# Side-chain edits to a minibinder against a CFA20 domain-containing protein

The starting design was an 85-residue helical minibinder, modelled against a CFA20 domain-containing protein from flowering plants (Mesangiospermae). All structures and binding outcomes described here were computed, and none was measured experimentally.

Target sequence: MFKNTFQSGFLSILYSLGTKPLQIWDKEVVDGHIKRPQDDDIQSNVLEIIGANVQSTYITCPADPSATLGIKLPFLALIVKNLKKYFTFEVQVLDDKNVRRRFRASNFQSVTRVKPYICTMPLKLDDGWNNIQLNLSDLTKRAYGTNYVETLRVQVHANCRLRRVYFSDRLYSEEELPPEFKLYLPIQKA

Starting design: GLTEKELRKIVREVLKLFKLLKKNEKKAEKKYKKYLKKYGAKTKAGKMLQRMFKKVKKLAKKNGKNNYEEDGIKFFETIDDVEDE

The two are predicted to dock like this:
């Protein structure tokens, strides 16, 4: 999807205030919902993914299951609200041995477990909104001893609220982020 | 092997079987055999269905009183185990 495009700085794949936030995503919903409510803490619309069965309710990018993202930027970030419910997300990468590796972060996981094709890791969320950042190159090297090539797929499960999912060429501090990437919107004139 | 689209379909069907196993094992076995006939037992899809059903059947007996959310987590782990095989 992005393999033959110029990639530097930031690349956003989901923004809750966009015209069609799920345009490049597909979804599965079982005993739950995906809605776009206003969040009282940040006073703006967010994407809400709710499901009693965490495995079975999710969004996945790209929408076409036979397609891949081809994103080479090594940092993945999620701006996500902790709903004090089970939550997980997953990123599938290609390494330099041409192996597809999945990294899954879950708030119900207590220890990291490394298997040939999936690495599952604990996820600790603070109350409220969080900026989760993953160094995909570091994760790939540490888990498998191989080099990160590109991201193939991102999948976000219940239960969460999302503001943005994006990739970057390095870690950025809150002060360095463009206004549209910050958690709170700039003050608007009434 | 299996495409992502085929795997998603099998996982959805296995979830339906898992839910049914918690309620009525005989109905679950009947529905399982119907899915297996559709794929063919020797195809990659049929073999994946067989492996997944065997594991979720064991899970349903072991965790018969678990709440629905915990079942979802254990289902996740079960699917991961089959995919790694």
């Amino acid at each position: 999807m992005f393999k033959n495009t110029f990639q530097s700085g930031f690349l956003s794949i989901l923004y809750s205030l966009g015209t069609k936030p799920l345009q490049i995503w597909d979804k599965e919903v079982v005993d739950g919902h995906i809605k776009r409510p206003q969040d009282d803490d940040i006073q703006s619309n967010v994407l809400e993914i709710i499901g009693a069965n965490v495995q079975s309710t999710y969004i996945t990018c790209p929408a076409d299951p036979s397609a891949t993202l081809g994103i080479k930027l090594p940092f993945l970030a999620l701006i996500v609200k902790n709903l004090k419910k089970y939550f997980t997300f997953e990123v599938q990468v290609l390494d330099d041995k041409n192996v597809r590796r999945r990294f899954r972060a879950s708030n119900f996981q207590s220890v990291t477990r490394v298997k040939p094709y999936i690495c599952t890791m604990p996820l600790k969320l603070d109350d409220g909104w969080n900026n989760i950042q993953l160094n995909l190159s570091d994760l790939t090297k540490r888990a498998y001893g191989t080099n990160y090539v590109e991201t193939l797929r991102v999948q976000v499960h219940a239960n969460c609220r999302l503001r943005r999912v994006y990739f970057s060429d390095r870690l950025y501090s809150e002060e360095e982020l463009p206004p549209e990437f910050k958690l709170y919107l700039p003050i608007q004139k009434a | 092997g299996l495409t992502e689209k085929e795997l998603r379909k099998i996982v959805r069907e296995v979830l339906k079987l898992f839910k049914l196993l918690k309620k009525n094992e005989k109905k679950a076995e009947k529905k399982y055999k119907k899915y297996l006939k559709k794929y063919g037992a020797k195809t990659k899809a049929g073999k994946m269905l067989q492996r997944m059903f065997k594991k979720v059947k064991k899970l349903a007996k072991k965790n018969g009183k678990n709440n629905y959310e915990e079942d979802g987590i254990k289902f996740f782990e079960t699917i991961d185990d089959v995919e790694d095989e």

The binder rested on the target's strands and loops through helices 1 and 4. On helix 1, R8 formed salt bridges with target D26 and E28 and a hydrogen bond with target Y58. Binder R12 paired with target E28, K19 paired with target D31, and K5 lay against target P65.

On helix 4, F76 sat among target V54, Q55, T88, R104 and H157, while Y68, E69, I73 and F75 covered neighbouring loops. Toward the end of this helix, D80, D81 and E83 formed salt bridges with target R104, K115 and R102, respectively. Each round edited the current lead, meaning the best design up to that point, and was compared with it.

## Round 1: E to F at position 69

Changing E to F at position 69 made predicted binding much weaker, and the starting design remained the current lead. Binder E69, on helix 4, had packed against target A52 and Y86. The variant could not be placed reliably, so its contacts were unknown. A rigid ring may have suited these loops less well than a flexible, polar side chain.

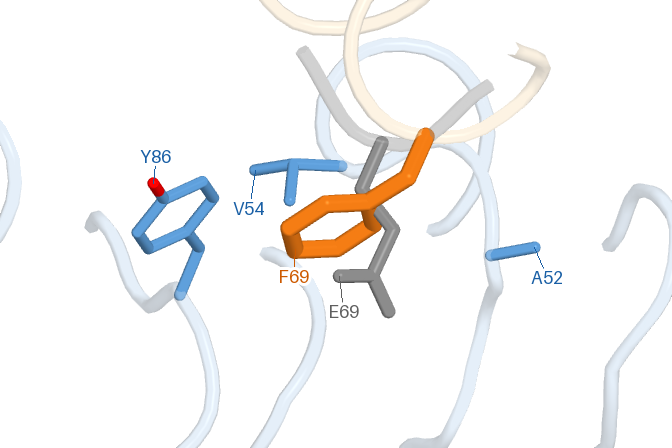
E to F at position 69 near target A52, V54 and Y86, with the old side chain gray, the new one orange and target residues blue. Only one of the repeated predictions is pictured each time, with dashes for its possible hydrogen bonds; the description keeps to bonds found in a majority of the models.

## Round 2: I to K at position 73 and F to Y at position 76

Together, I to K at position 73 and F to Y at position 76 were predicted to be neutral, and neither was kept. Like isoleucine, K73 lay against target Y86 and F108, presumably through its hydrocarbon stem. Y76 retained the phenylalanine's packing and added hydrogen bonds to target E90, R104 and H157, while binder E69 gained one to the backbone of target Y86. The extra bonds brought no net benefit, and the effects of the two edits could not be separated.

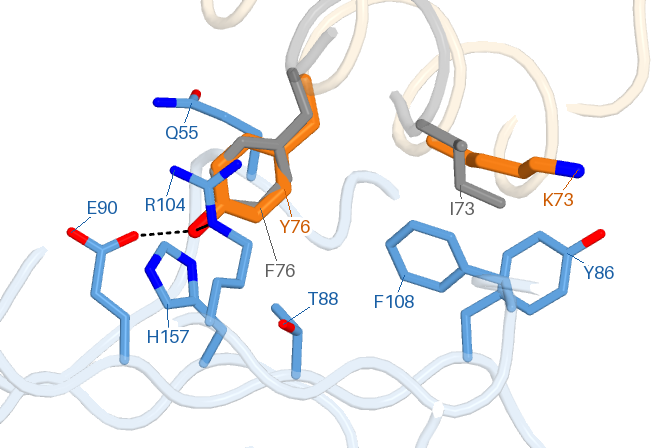
I to K at position 73 and F to Y at position 76, with target Y86, E90, R104, F108 and H157 among the residues drawn.

## Round 3: R to Y at position 8

Predicted binding was weaker with R to Y at position 8, so the current lead stood. Binder R8 had linked helix 1 to target D26, E28 and Y58, and no dependable pose emerged without it. Tyrosine can form hydrogen bonds but has no positive charge to offer the acidic pair, which probably accounted for the loss.

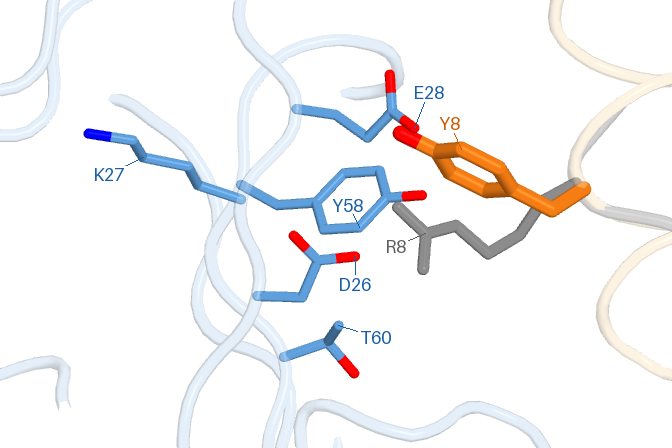
R to Y at position 8, with the variant overlaid on the earlier pose beside target D26, E28 and Y58.

## Round 4: V to I at position 82

The edit of V to I at position 82 left predicted binding essentially unchanged and was not adopted. Neither side chain made lasting contact with the target from this spot on helix 4, so the added carbon apparently had little to act on.

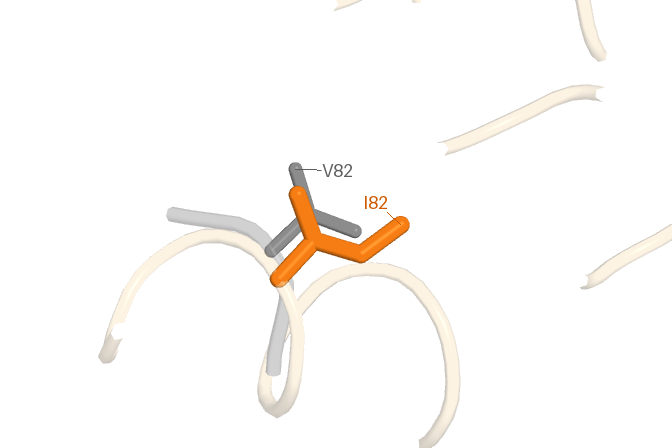
V to I at position 82, with no target residue near enough to be drawn.

## Round 5: D to S at position 84

D to S at position 84 was predicted to be beneficial and entered the current lead. Binder D84, near the end of the chain, had packed against target K115, which the serine only grazed. Reduced contact did not itself explain the gain. Binder D81 already paired with that lysine, and removing a nearby negative charge may have eased repulsion within the binder's acidic tail.

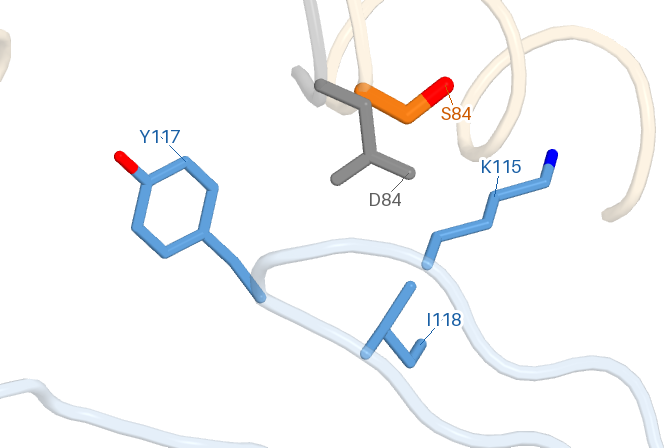
D to S at position 84 beside target K115, Y117 and I118.

## Round 6: E to I at position 83

Replacing E with I at position 83 weakened predicted binding, and the edit was dropped. Binder E83 had formed a salt bridge with target R102, whereas the uncharged isoleucine scarcely reached it. Binder D80 picked up a bridge to R102, but this apparently did not replace the glutamate's contribution.

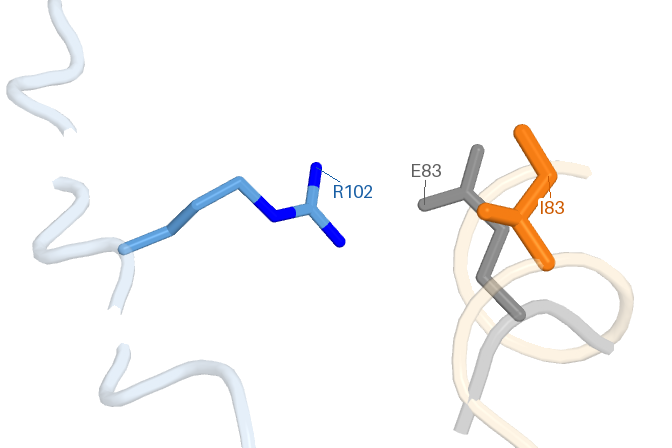
E to I at position 83 next to target R102.

## Round 7: I to M at position 73

With I to M at position 73, predicted binding was far weaker, and isoleucine was retained. Both side chains packed against target Y86 and F108, although the variant lost a hydrogen bond between binder E70 and target Y86. These contacts did little to explain so large a change. Nor was flexibility an obvious cause, since lysine had been tolerated here alongside Y76.

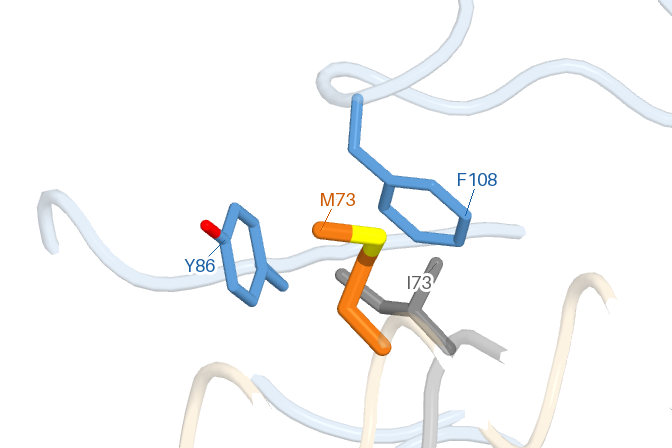
I to M at position 73 against target Y86 and F108.

## Round 8: K to Y at position 55

Predicted binding became stronger with K to Y at position 55, and this variant became the current lead. The position lay on binder helix 3, where neither residue held a steady contact with the target.

The contacts changed elsewhere. Binder E4 gained a salt bridge with target R102 and packed against target R153, and binder V11 met target Q55. Binder K19 and Y68 lost their contacts with target D31, and binder R12 no longer packed against target E28. The tyrosine may have acted indirectly, by altering how the binder's helices sat together.

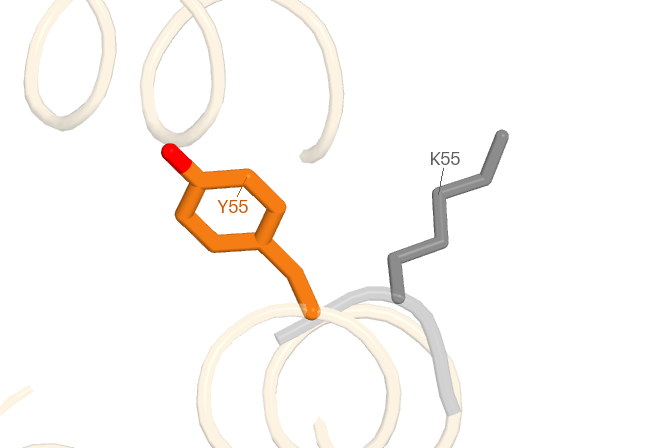
K to Y at position 55, with the old binder overlaid on the new pose and no target residue close enough to appear.

## Round 9: D to E at position 81

D to E at position 81 was predicted to be strongly deleterious and was set aside. The binder's aspartate had formed a salt bridge with target K115, but glutamate made only marginal contact. Binder E4 also lost its bridge to target R102 and binder V11 left target Q55, while the contacts with target D31 returned. Because the charge was unchanged, side-chain length probably mattered here.

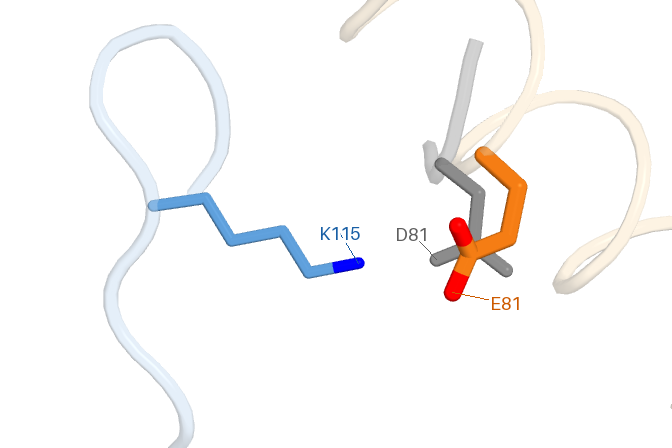
D to E at position 81 near target K115.

## Round 10: L to A at position 7 and I to Y at position 73

Combining L to A at position 7 with I to Y at position 73 gave much weaker predicted binding, so neither was carried forward. Binder L7 had brushed target R102, and alanine had no steady partner. Y73 gave up target Y86 and F108 for a glancing contact with target R113.

The whole binder shifted: its E4 moved from target R102 and R153 to R100, its K5 moved from target P65 to S66, and its R8 came to lie on P65. Either edit, or both, could have caused the displacement.

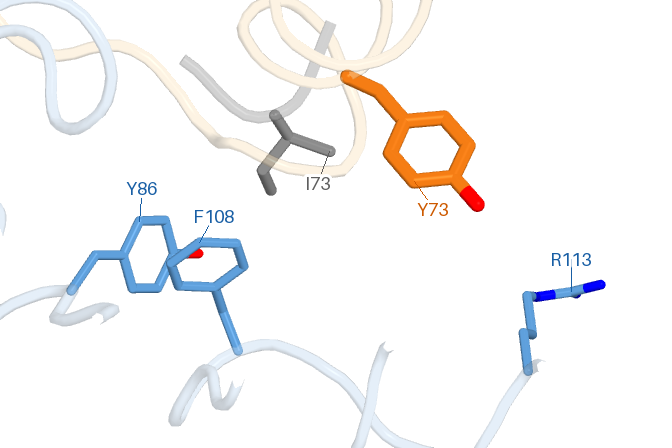
I to Y at position 73 with target Y86, F108 and R113.

## Round 11: E to A at position 4

For E to A at position 4, predicted binding was markedly weaker, and the current lead was unchanged. Binder E4 had engaged target R102 and R153, whereas alanine packed against target P65. Binder V11, F76 and D80 lost contact with target Q55, F108 and I118, respectively. Renewed contacts from binder R12 to target E28 and from binder K19 to target D31 did not compensate. The glutamate seemed to hold the start of helix 1 against the basic patch, helping to seat both helices.

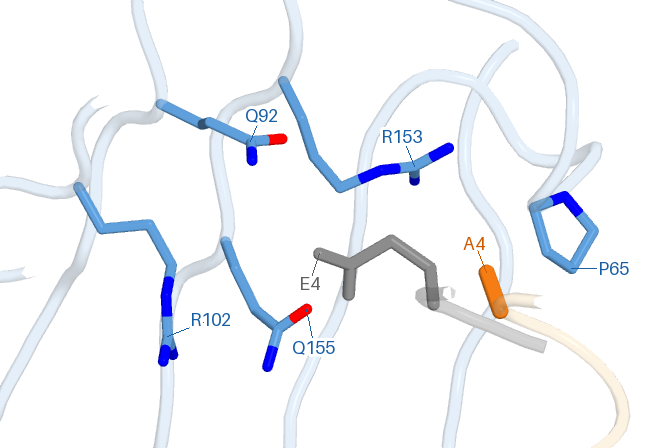
E to A at position 4 among target P65, R102 and R153.

## Round 12: F to Y at position 76

On its own, F to Y at position 76 was predicted to be highly deleterious and was not kept. Binder F76 had been enclosed by target V54, Q55, T88, R104, F108 and H157, and the variant had no reliable pose. Burying a hydroxyl can be costly unless it finds partners. It had found them in round 2, with K73 present and an earlier lead, so tolerance of tyrosine appeared to depend on the rest of the binder.

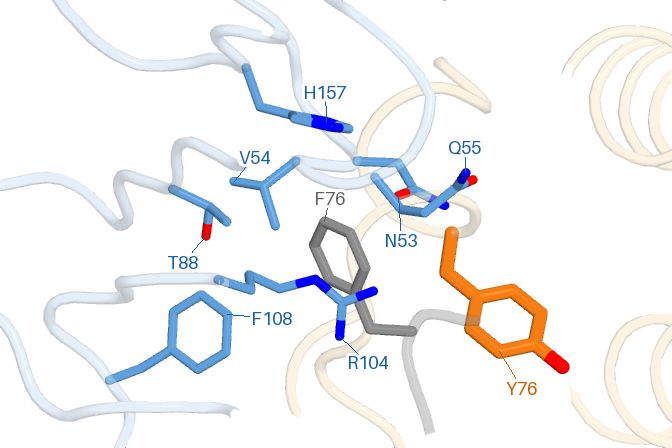
F to Y at position 76, with the variant overlaid on the earlier pose among target V54, Q55, T88, R104, F108 and H157.

## Round 13: E to Y at position 69 and D to E at position 80

Predicted binding was far weaker when E to Y at position 69 was paired with D to E at position 80, and both were discarded. Binder E69 had rested on target Y86, while binder D80 had bridged to target R104 and packed against target I118. The variant's placement was uncertain. The result resembled that of the aromatic edit in round 1, but the longer acid at position 80 could also have contributed.

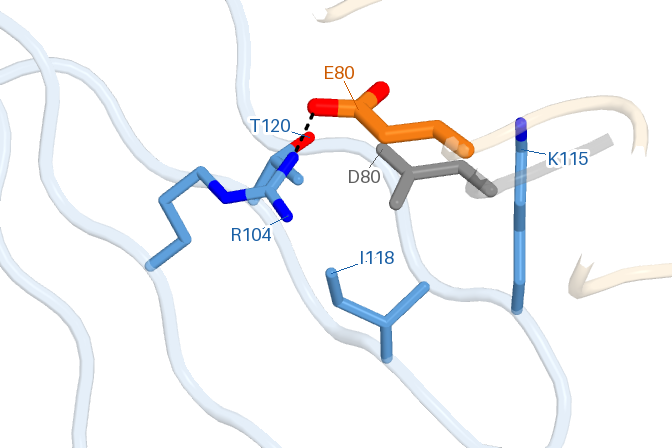
D to E at position 80 near target R104, K115, I118 and T120.

## Round 14: L to Y at position 15

The change of L to Y at position 15 greatly weakened predicted binding, so leucine stayed. Binder L15 had packed against target V30. Tyrosine kept this contact and added packing and a hydrogen bond with target N53, and binder K19 and Y68 regained target D31. However, binder E4 lost target R102 and R153, and binder R8 stopped packing against target E28. The larger ring may have nudged helix 1 away from more valuable partners.

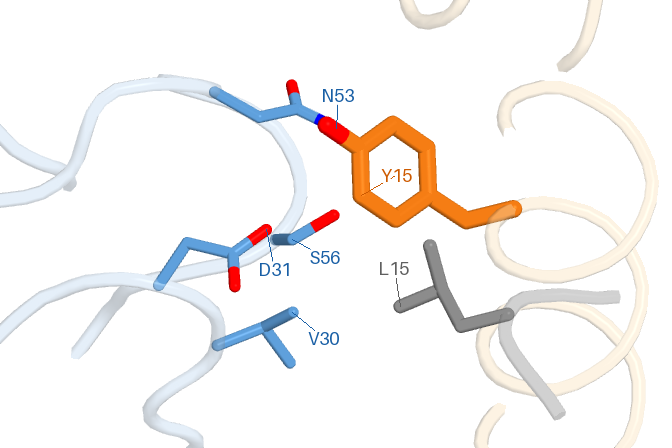
L to Y at position 15 beside target V30, D31 and N53.

## Round 15: K to E at position 9 and Y to G at position 68

K to E at position 9 and Y to G at position 68 together gave stronger predicted binding, and both joined the current lead. Neither lysine nor glutamate at binder position 9 had a steady target contact. Binder Y68 had packed against target A52, whereas glycine lightly touched target A52, N53 and V54. Removing the ring may have let helix 4 settle against this loop, and the charge reversal may have stabilised the lysine-rich helix 1. Neither edit was tested alone.

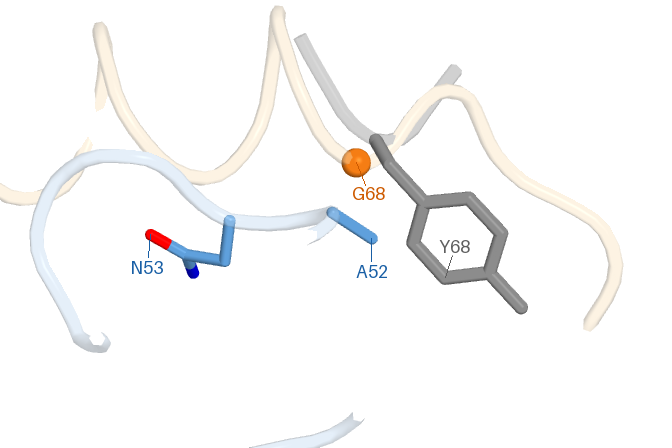
Y to G at position 68 next to target A52 and N53.

## Round 16: E to F at position 69

In this new background, E to F at position 69 was predicted to be deleterious, and glutamate was retained. Binder E69 had packed against target Y86, but phenylalanine only skimmed target A52, and binder R8 lost its packing against target E28. The penalty was smaller than in round 1, yet the ring apparently still offered no substitute for the glutamate.

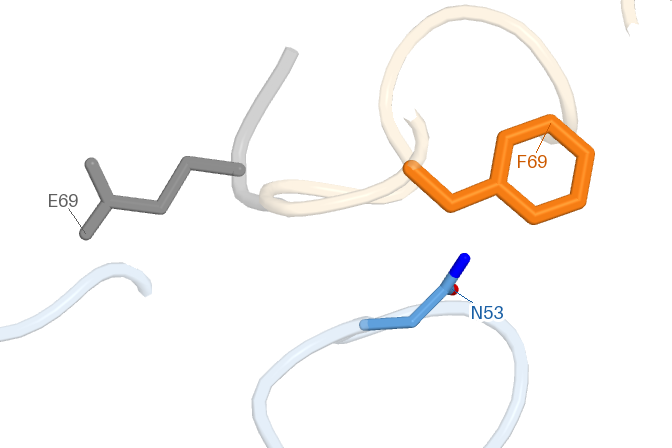
E to F at position 69 near target N53, with the old binder overlaid on the new pose.

## Round 17: V to Q at position 11 and I to Y at position 73

V to Q at position 11, together with I to Y at position 73, made predicted binding much weaker, leaving the current lead in place. Binder V11 had lightly touched target Q55 and S56, and binder I73 had lain against target Y86 and F108. No trustworthy pose was obtained. The tyrosine was shared with round 10, which suggested a poor fit, although it was never tested separately.

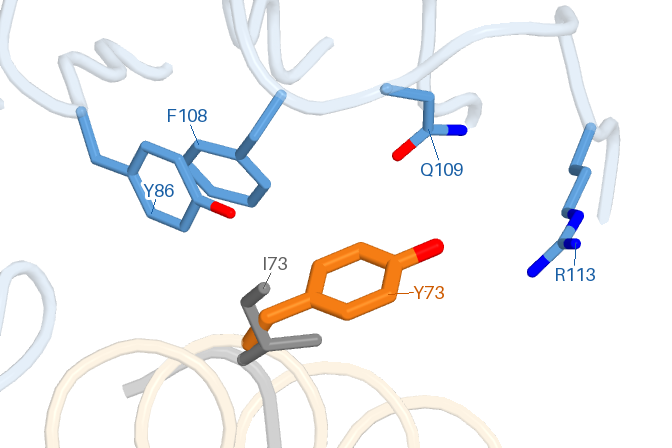
I to Y at position 73 with target Y86, F108, Q109 and R113.

## The final design

The best design overall came from round 15. It carried K to E at position 9, K to Y at position 55, Y to G at position 68 and D to S at position 84. Its predicted binding was much stronger than that of the start, and its interface was modelled with confidence.

Final design: GLTEKELREIVREVLKLFKLLKKNEKKAEKKYKKYLKKYGAKTKAGKMLQRMFKYVKKLAKKNGKNNGEEDGIKFFETIDDVESE

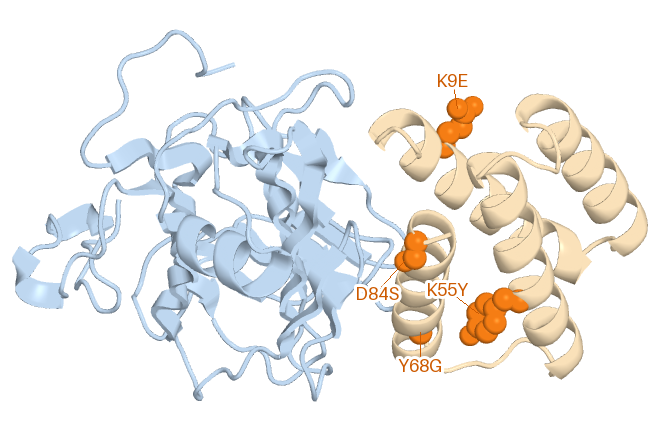
The whole final complex, with the target pale blue, the binder pale orange and side chains that differ from the start shown as orange spheres.

## What the predictions favored for this target

The predictions favored a hydrophobic centre flanked by matched charges. On helix 4, the centre called for phenylalanine at position 76, among target V54, Q55, T88, R104, F108 and H157, and isoleucine at position 73, against target Y86 and F108. Binder F75 and I79 packed against target Q55, though neither was varied. On helix 1, leucine at position 15 suited target V30.

The target's acidic D26 and E28 favored arginine at binder position 8, with binder R12 also pairing with E28. Its basic surface favored glutamates at binder positions 4 and 83 for R102 and the shorter aspartate at position 81 for K115. Binder D80 paired with target R104, but was never changed alone.

The edits to avoid were those that removed these charges, lengthened D81, placed methionine at position 73 or put aromatic rings at positions 15 or 69. Tyrosine at position 73 was disfavored in both combinations tried, and at position 76 it was tolerated only in an earlier design with K73. Added hydrogen bonds did not guarantee stronger predicted binding. The gains came from edits at the rim of the interface or away from it, with the central packing and main charge pairs preserved.